# Designing a minibinder against a YgjP-like metallopeptidase

The target is a YgjP-like metallopeptidase domain-containing protein from Boseongicola, and the sequence shown may be a single domain of it. Its site is rich in arginine and combines an exposed strand, an aromatic patch on a neighboring helix, and a loop leading into another strand.

Target sequence: MGWGTPLENVAEGVTIRRSARARRMTLRVSRLDGRVTLTLPPRTSDRAARNFLQDHAGWIANAREKTAPETRIEVGARLPVEGRLRRIEPGQGRQARIFEDRIEMPGPRALETALKHLARDRALPRIDHYASRVDRAVSGVSFRDTRSRWGSCTSEGRVMLSWRLVMAPPEVFDYVIAHEVAHLVEMNHSAAFWSVVEGLRPDFRDAKRWLKAEGPALHRFRFE

Starting 89-residue minibinder: MKVTYENFQEEIEKVLKNAKTLKELEAKLFDVFVEILSYVDEQQENADLTIFVDEEKYTEEQIEVLEEVAKYYQELQEGDGLVTFKIKR

Computed backbone of the complex, before any changes:
Amino acid sequence: MGWGTPLENVAEGVTIRRSARARRMTLRVSRLDGRVTLTLPPRTSDRAARNFLQDHAGWIANAREKTAPETRIEVGARLPVEGRLRRIEPGQGRQARIFEDRIEMPGPRALETALKHLARDRALPRIDHYASRVDRAVSGVSFRDTRSRWGSCTSEGRVMLSWRLVMAPPEVFDYVIAHEVAHLVEMNHSAAFWSVVEGLRPDFRDAKRWLKAEGPALHRFRFE
Amino acid sequence: MKVTYENFQEEIEKVLKNAKTLKELEAKLFDVFVEILSYVDEQQENADLTIFVDEEKYTEEQIEVLEEVAKYYQELQEGDGLVTFKIKR
Repeated sequence: MGWGTPLENVAEGVTIRRSARARRMTLRVSRLDGRVTLTLPPRTSDRAARNFLQDHAGWIANAREKTAPETRIEVGARLPVEGRLRRIEPGQGRQARIFEDRIEMPGPRALETALKHLARDRALPRIDHYASRVDRAVSGVSFRDTRSRWGSCTSEGRVMLSWRLVMAPPEVFDYVIAHEVAHLVEMNHSAAFWSVVEGLRPDFRDAKRWLKAEGPALHRFRFE
Repeated sequence: MKVTYENFQEEIEKVLKNAKTLKELEAKLFDVFVEILSYVDEQQENADLTIFVDEEKYTEEQIEVLEEVAKYYQELQEGDGLVTFKIKR
């Protein structure tokens, strides 16, 4: 790349955004359509932008490959709930109902809502149980659809869990709950932290292994 | 406080400057990293985020805490990993 090569030639398929608010170059790839955005400070030279994009070509390619096909929730599909597949059947009214052997849903958003409620119903007693065992209090609980992590705990003691965990085997969901509650005792991931986790769940490694191998599939269900 | 692509560098620097102990620094950094991960999730994106650290402004111990927190959140993203964190001195 020599002087005089236009940035737009190197940046084909990349949206360039010069922003007065940007202090650094930031590179992003949409999970929805693979669109690439480079935001940069207004005074960033074309040469610096070209070099940055060249240096990140491998990262961009990998991020685009993570735009995997999603599975739409619809009648006739199968969805795991607590580690066991249920066939989705038509439902009446406004609410989805999850039975031992099937799901009756009026629509995918109703099923999403039912899964959130189920996740909360399963998790709250376990959060209370583990918090009691470590003699700590949880300051708040929320359930979200996060892709970056299965759960988190803030320094103030607020616990967040992905509601998609209710699709995993119950022992896997329970492990994540124990993990986040252990952060009430140890904020970092020292040996002390892992001793707390193991004290709460001696067999946690199987659940951790399951999440690494099978967890990504849980994110591929699309509720619209 | 909401951490975004535009202010995450400043929020990290604020914590580095204001924390009175390494333990406080670590806890506050956890909060900033949780917030930026939440933001990236909301944007439905994958992001490459570089954090610049001026070695003349901060102690080696402070930089090491930042590096360990970033490493933890890099590894925590099991499955589909959304964010690549890089620290440059």

All structures and binding changes described here are computed predictions rather than measurements. Each variant makes one substitution in the incumbent, the best design so far, and only an improvement is carried forward.

## The binder's strands and second helix

Binder Thr84, in the second strand, lies against target Trp59 and hydrogen-bonds to it. How would Thr84→Phe change the interaction?

It likely wouldn't change predicted binding. Phenylalanine gives up the hydrogen bond but still touches Trp59, suggesting that the bond is dispensable.

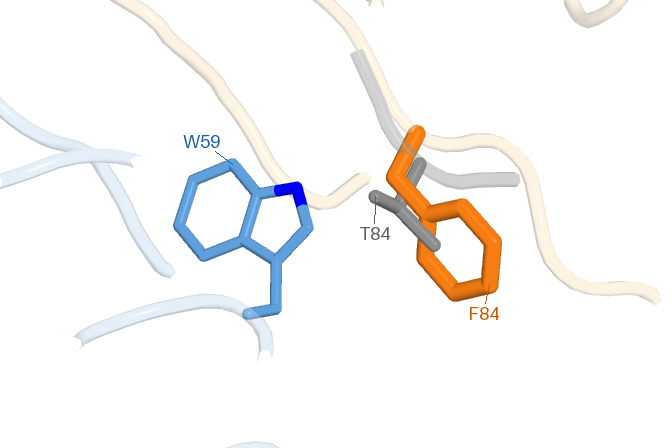
Thr84→Phe beside target Trp59, with the old side chain gray, the new one orange and target residues blue. Dashes in these pictures mark polar contacts in a single prediction; some don't hold up in repeat predictions, and the text doesn't count them.

Binder Leu49, in the first strand, only grazes target Thr26. Is Leu49→Thr harmful or helpful to the complex?

Harmful, by prediction. No reliable bound arrangement emerges, so contacts cannot explain the loss; the leucine may support the binder's own fold.

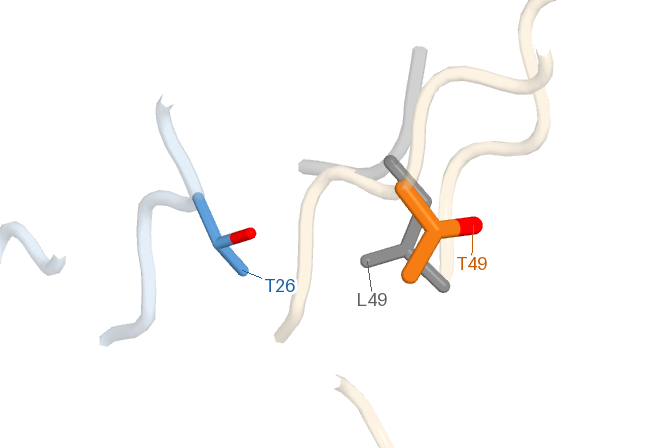
Leu49→Thr near target Thr26.

Binder Val34, in the second helix, rests on target Ser152. Is the effect of Val34→Glu on affinity positive, negative or null?

The predicted effect is strongly positive, and this variant becomes the incumbent. Glutamate forms a salt bridge with target Arg149, hydrogen-bonds to Ser152 and touches Thr154. A carboxylate probably suits this polar, positively charged patch much better than a small hydrocarbon does.

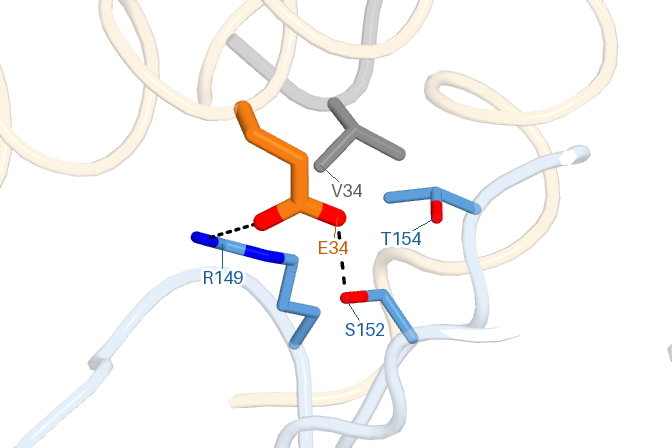
Val34→Glu with target Arg149, Ser152 and Thr154.

## Along the target's loop and adjoining strand

Binder Gly81 sits in a loop, its backbone hydrogen-bonded to that of target Arg147. What is the binding outcome of Gly81→Tyr?

A predicted reduction. Tyrosine leans on target Arg147 and Ser148, but the backbone bond disappears, as does the one between binder Glu78 and target Ser148. Glycine's flexibility may be what lets the loops fit closely.

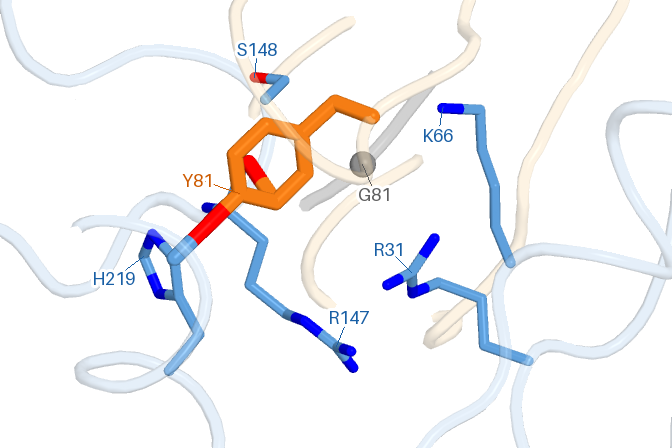
Gly81→Tyr with target residues including Lys66, Arg147 and Ser148.

In the same binder loop, Glu78 bonds backbone to backbone with target Ser148 and touches Trp150. How does Glu78→Val fare against the incumbent?

It is predicted to fare far worse. The complex cannot be modelled with confidence, leaving the cause uncertain. Valine branches close to the backbone and might distort the loop.

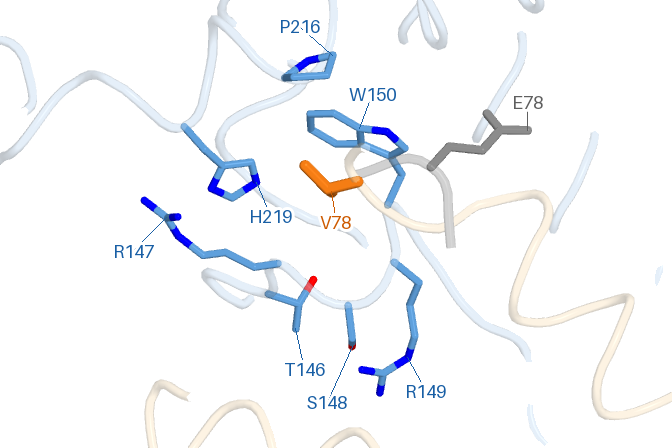
Glu78→Val with target residues including Arg147, Ser148 and Trp150.

Binder Tyr72, in the third helix, hydrogen-bonds to the backbone of target Cys153 and nestles against His183, Met187 and His189. After Tyr72→Ile, how well does the design bind?

Much less well, according to the prediction. Isoleucine trades those contacts for one with target Asn188, and the binder's second helix loses some packing. The shorter side chain probably cannot fill the ring's place, and it has no hydroxyl.

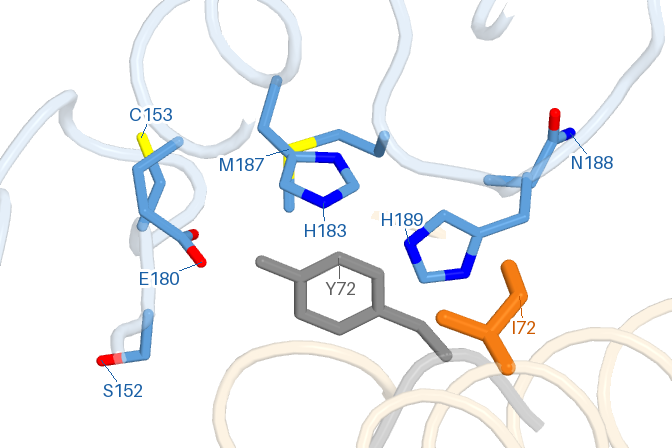
Tyr72→Ile with target residues including Cys153, His183, Asn188 and His189.

Binder Phe30, in the second helix, covers target Thr154, Ser155 and Met187. How would Phe30→Gln change the interaction?

Little change is expected. Glutamine loses touch with Met187 but stays against Thr154 and Ser155, hydrogen-bonding to the serine's side chain and backbone. Polar contacts may offset the lost hydrophobic one.

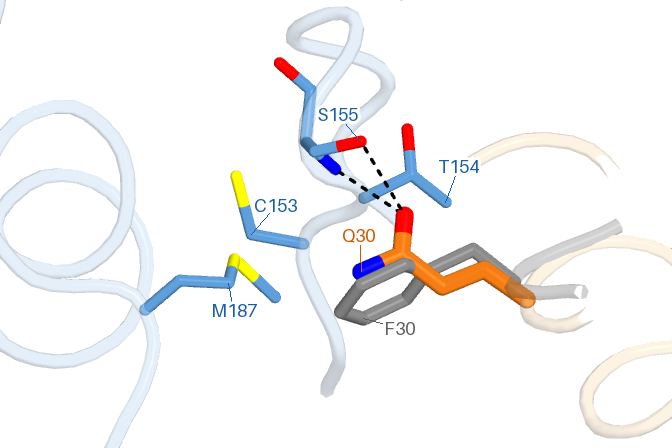
Phe30→Gln with target Cys153, Thr154, Ser155 and Met187.

Binder Tyr72 offers its hydroxyl to target Cys153 and its ring to His183, Met187 and His189. Is Tyr72→Phe harmful or helpful?

Harmful in the prediction, though less so than isoleucine. The ring keeps its partners and adds target Asn188, but the Cys153 bond is gone and the second helix again loses packing. Together, these variants suggest that ring and hydroxyl both contribute.

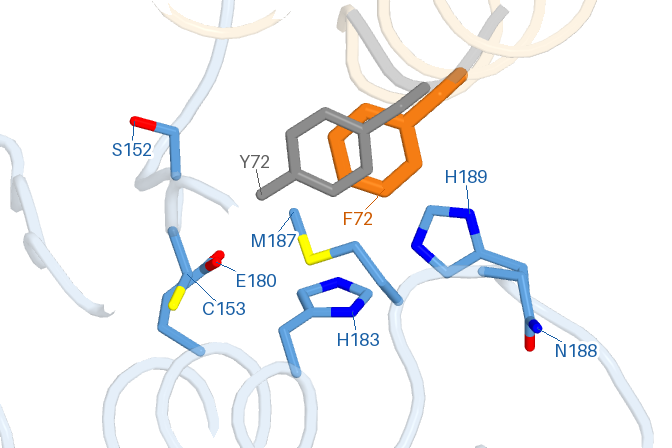
Tyr72→Phe with target residues including Cys153, His183, Met187 and His189.

Binder Glu26, in the second helix, touches target Ser155. Is the effect of Glu26→Phe on affinity positive, negative or null?

Negative, as computed. Phenylalanine meets target Asn188 instead, while binder Ala27 and Phe30 lose packing along target Thr154 to Glu156. Despite new hydrogen bonds elsewhere, the ring may draw the helix into a poorer position.

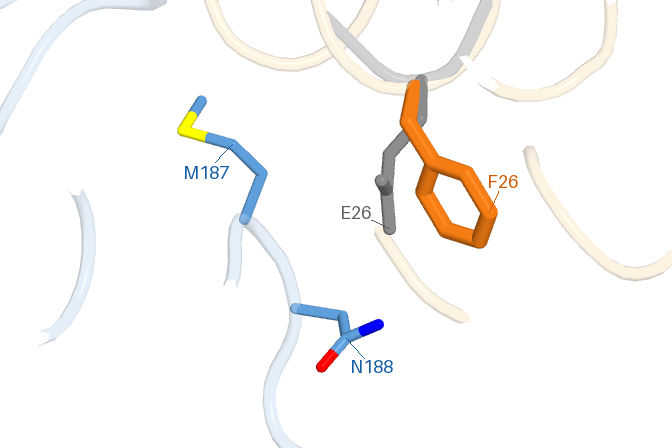
Glu26→Phe near target Met187 and Asn188, with the old binder overlaid on the new pose.

## Around the paired strands and flanking loops

Binder Gln44, just before the first strand, bonds to the backbone of target Arg31 and touches Leu32. What is the binding outcome of Gln44→Gly?

No meaningful shift is predicted. Glycine keeps the Arg31 bond, which needs no side chain, so the lost Leu32 contact seems to matter little.

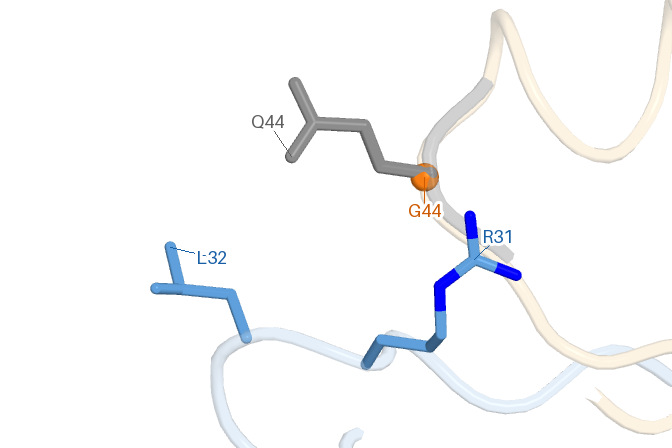
Gln44→Gly with target Arg31 and Leu32.

Binder Gly81 holds its loop against the backbone of target Arg147. How does Gly81→Lys fare compared with the incumbent?

It fares worse in the prediction. Lysine merely brushes target Lys66, and the same backbone bonds to Arg147 and Ser148 vanish as with tyrosine. That such different side chains share this result suggests the loop needs glycine.

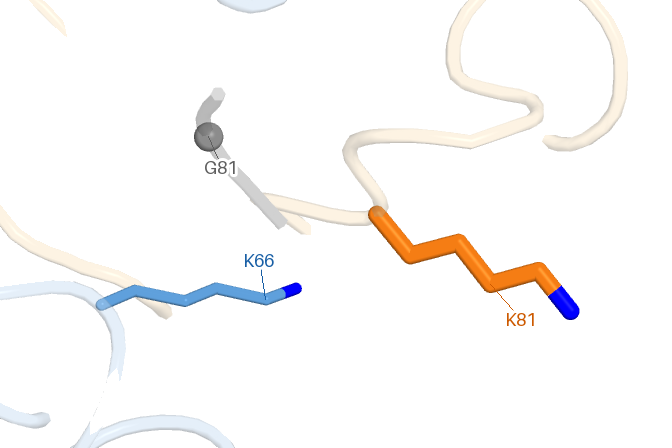
Gly81→Lys near target Lys66, with the old binder overlaid on the new pose.

Binder Phe52, in the first strand, lies against target Arg24. After Phe52→Leu, how well is the design expected to bind?

Probably about as well as before. Leucine also rests on Arg24, so an aromatic ring appears unnecessary here.

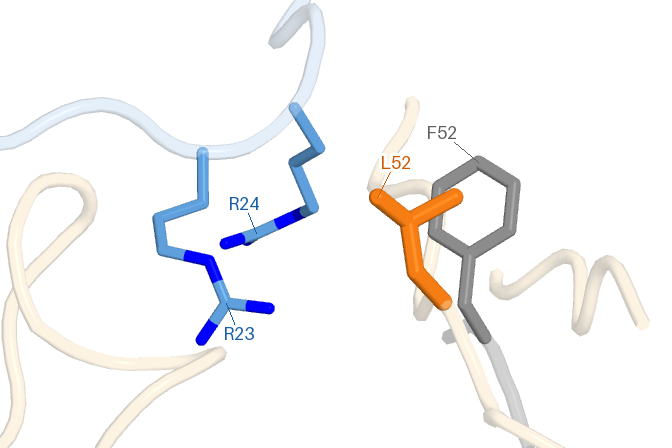
Binder Phe52→Leu with target Arg23 and Arg24.

Binder Asp48, in the same strand, pairs its backbone with target Leu27 and touches Trp59. How would Asp48→Tyr change the interaction?

It would strengthen it, by prediction, and Tyr48 joins Glu34 in the incumbent. Tyrosine preserves the pairing, spreads over target Leu27, Phe52, His56 and Trp59, and hydrogen-bonds to His56. This largely aromatic patch probably prefers a broad ring to a small charged group.

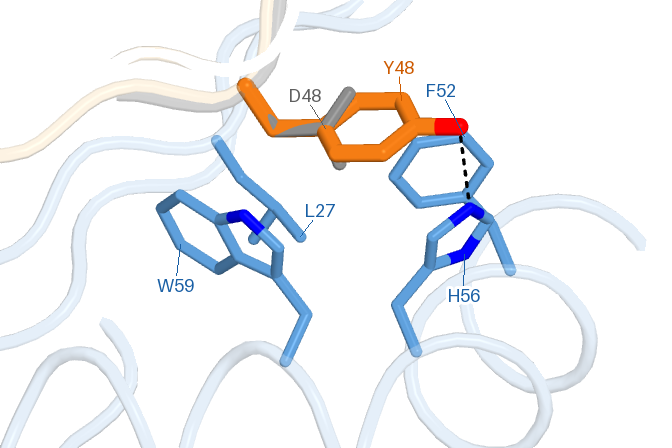
Asp48→Tyr with target Leu27, Phe52, His56 and Trp59.

## Facing the target's arginines

Binder Asp80, in the loop after the third helix, forms salt bridges with target Arg147 and Arg220, while its backbone bonds to Arg147 and His219. Is Asp80→Ser harmful or helpful?

It is predicted to be harmful. Serine bonds to target Ser148 and Lys66 instead, and binder Glu78 loses its backbone link to Ser148. The negative charge likely helps anchor this loop.

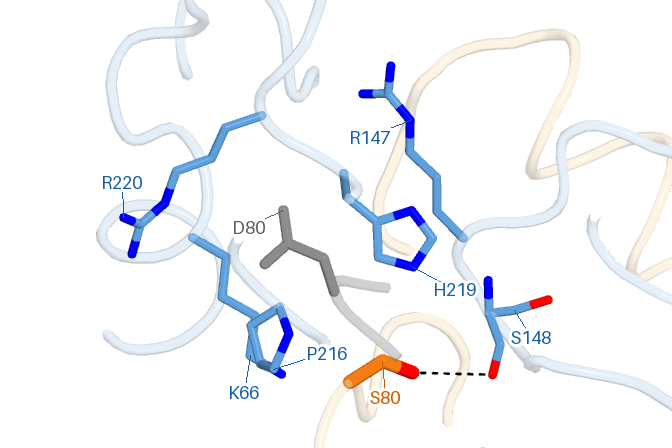
Asp80→Ser with target residues including Arg147, Ser148, His219 and Arg220.

Binder Glu34 pairs its charge with target Arg149 and contacts Ser152 and Thr154. Is the effect of Glu34→Trp on affinity positive, negative or null?

The computed effect is negative. Tryptophan still hydrogen-bonds to Ser152, touches Thr154 and even reaches target Met160, but it forms no salt bridge. Valine lacked that too, which points to charge as glutamate's advantage.

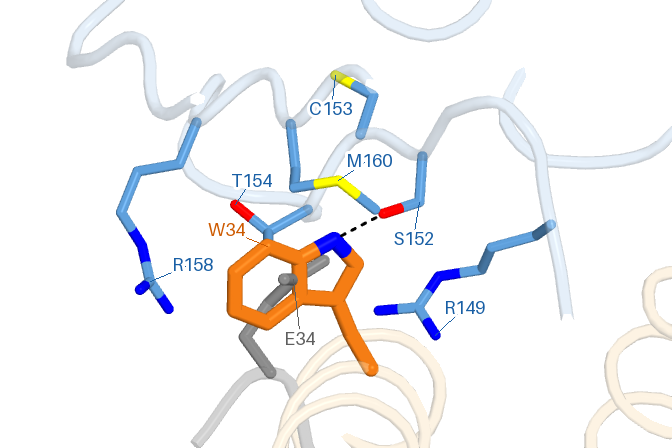
Glu34→Trp with target residues including Arg149, Ser152, Thr154 and Met160.

Binder Asn7, in a loop near the amino terminus, has no lasting contact with the target. What is the binding outcome of Asn7→Asp?

No meaningful shift in predicted binding. Aspartate gains a salt bridge with target Arg21, but the pair may be too exposed to water to add much.

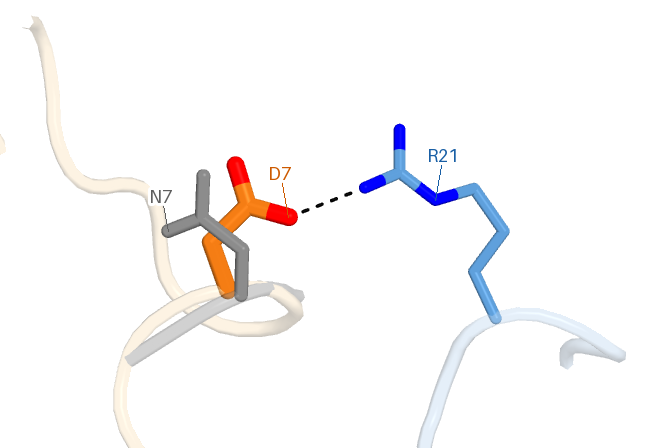
Asn7→Asp with target Arg21.

Binder Lys88, in the second strand, has no consistent partner on the target. How does Lys88→Glu fare against the incumbent?

It is predicted to fare far better and becomes the incumbent. Glutamate forms a salt bridge with target Arg24. Binder Thr50 also gains a bond to the backbone of target Met25, and binder Phe52 meets target Arg23. Reversing the charge probably turns repulsion into attraction and lets the first strand settle closer.

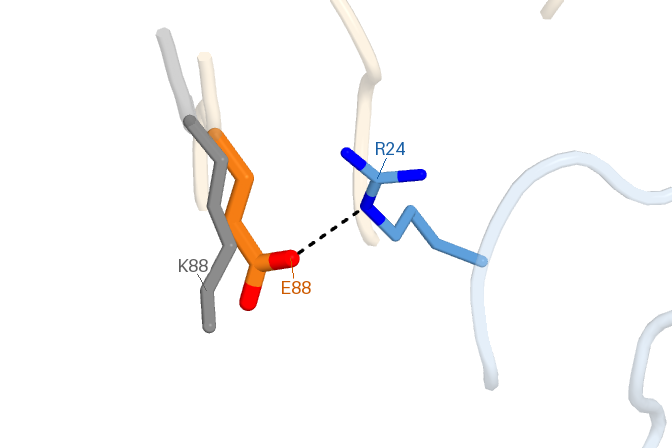
Lys88→Glu with target Arg24.

## The whole interface

The best design overall carries Val34→Glu/Asp48→Tyr/Lys88→Glu. It is predicted to bind far better than the start, and its interface is modelled with confidence.

Its sequence: MKVTYENFQEEIEKVLKNAKTLKELEAKLFDVFEEILSYVDEQQENAYLTIFVDEEKYTEEQIEVLEEVAKYYQELQEGDGLVTFKIER

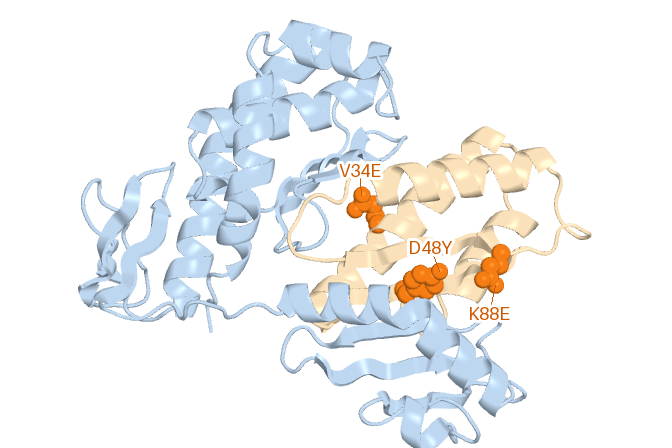
The final complex, with the target pale blue, the binder pale orange and the side chains that differ from the start as orange spheres.

What does this target want from a binder? The predictions favor acidic side chains at binder positions 34 and 88, facing target Arg149 and Arg24, and aspartate at 80, near target Arg147. Placement matters, since an added salt bridge at binder position 7 makes little difference. They also favor tyrosine at binder position 48, on the target's aromatic patch, and at 72, where both ring and hydroxyl find partners.

Backbone hydrogen bonds along the binder's first strand and its loop from 78 to 81 underlie these contacts. Binder positions 30, 44, 52 and 84 tolerate the substitutions tried. The predictions argue against bulky side chains at 81, valine at 78, threonine at 49, phenylalanine at 26, trimming Tyr72, and removing the charge at 34 or 80.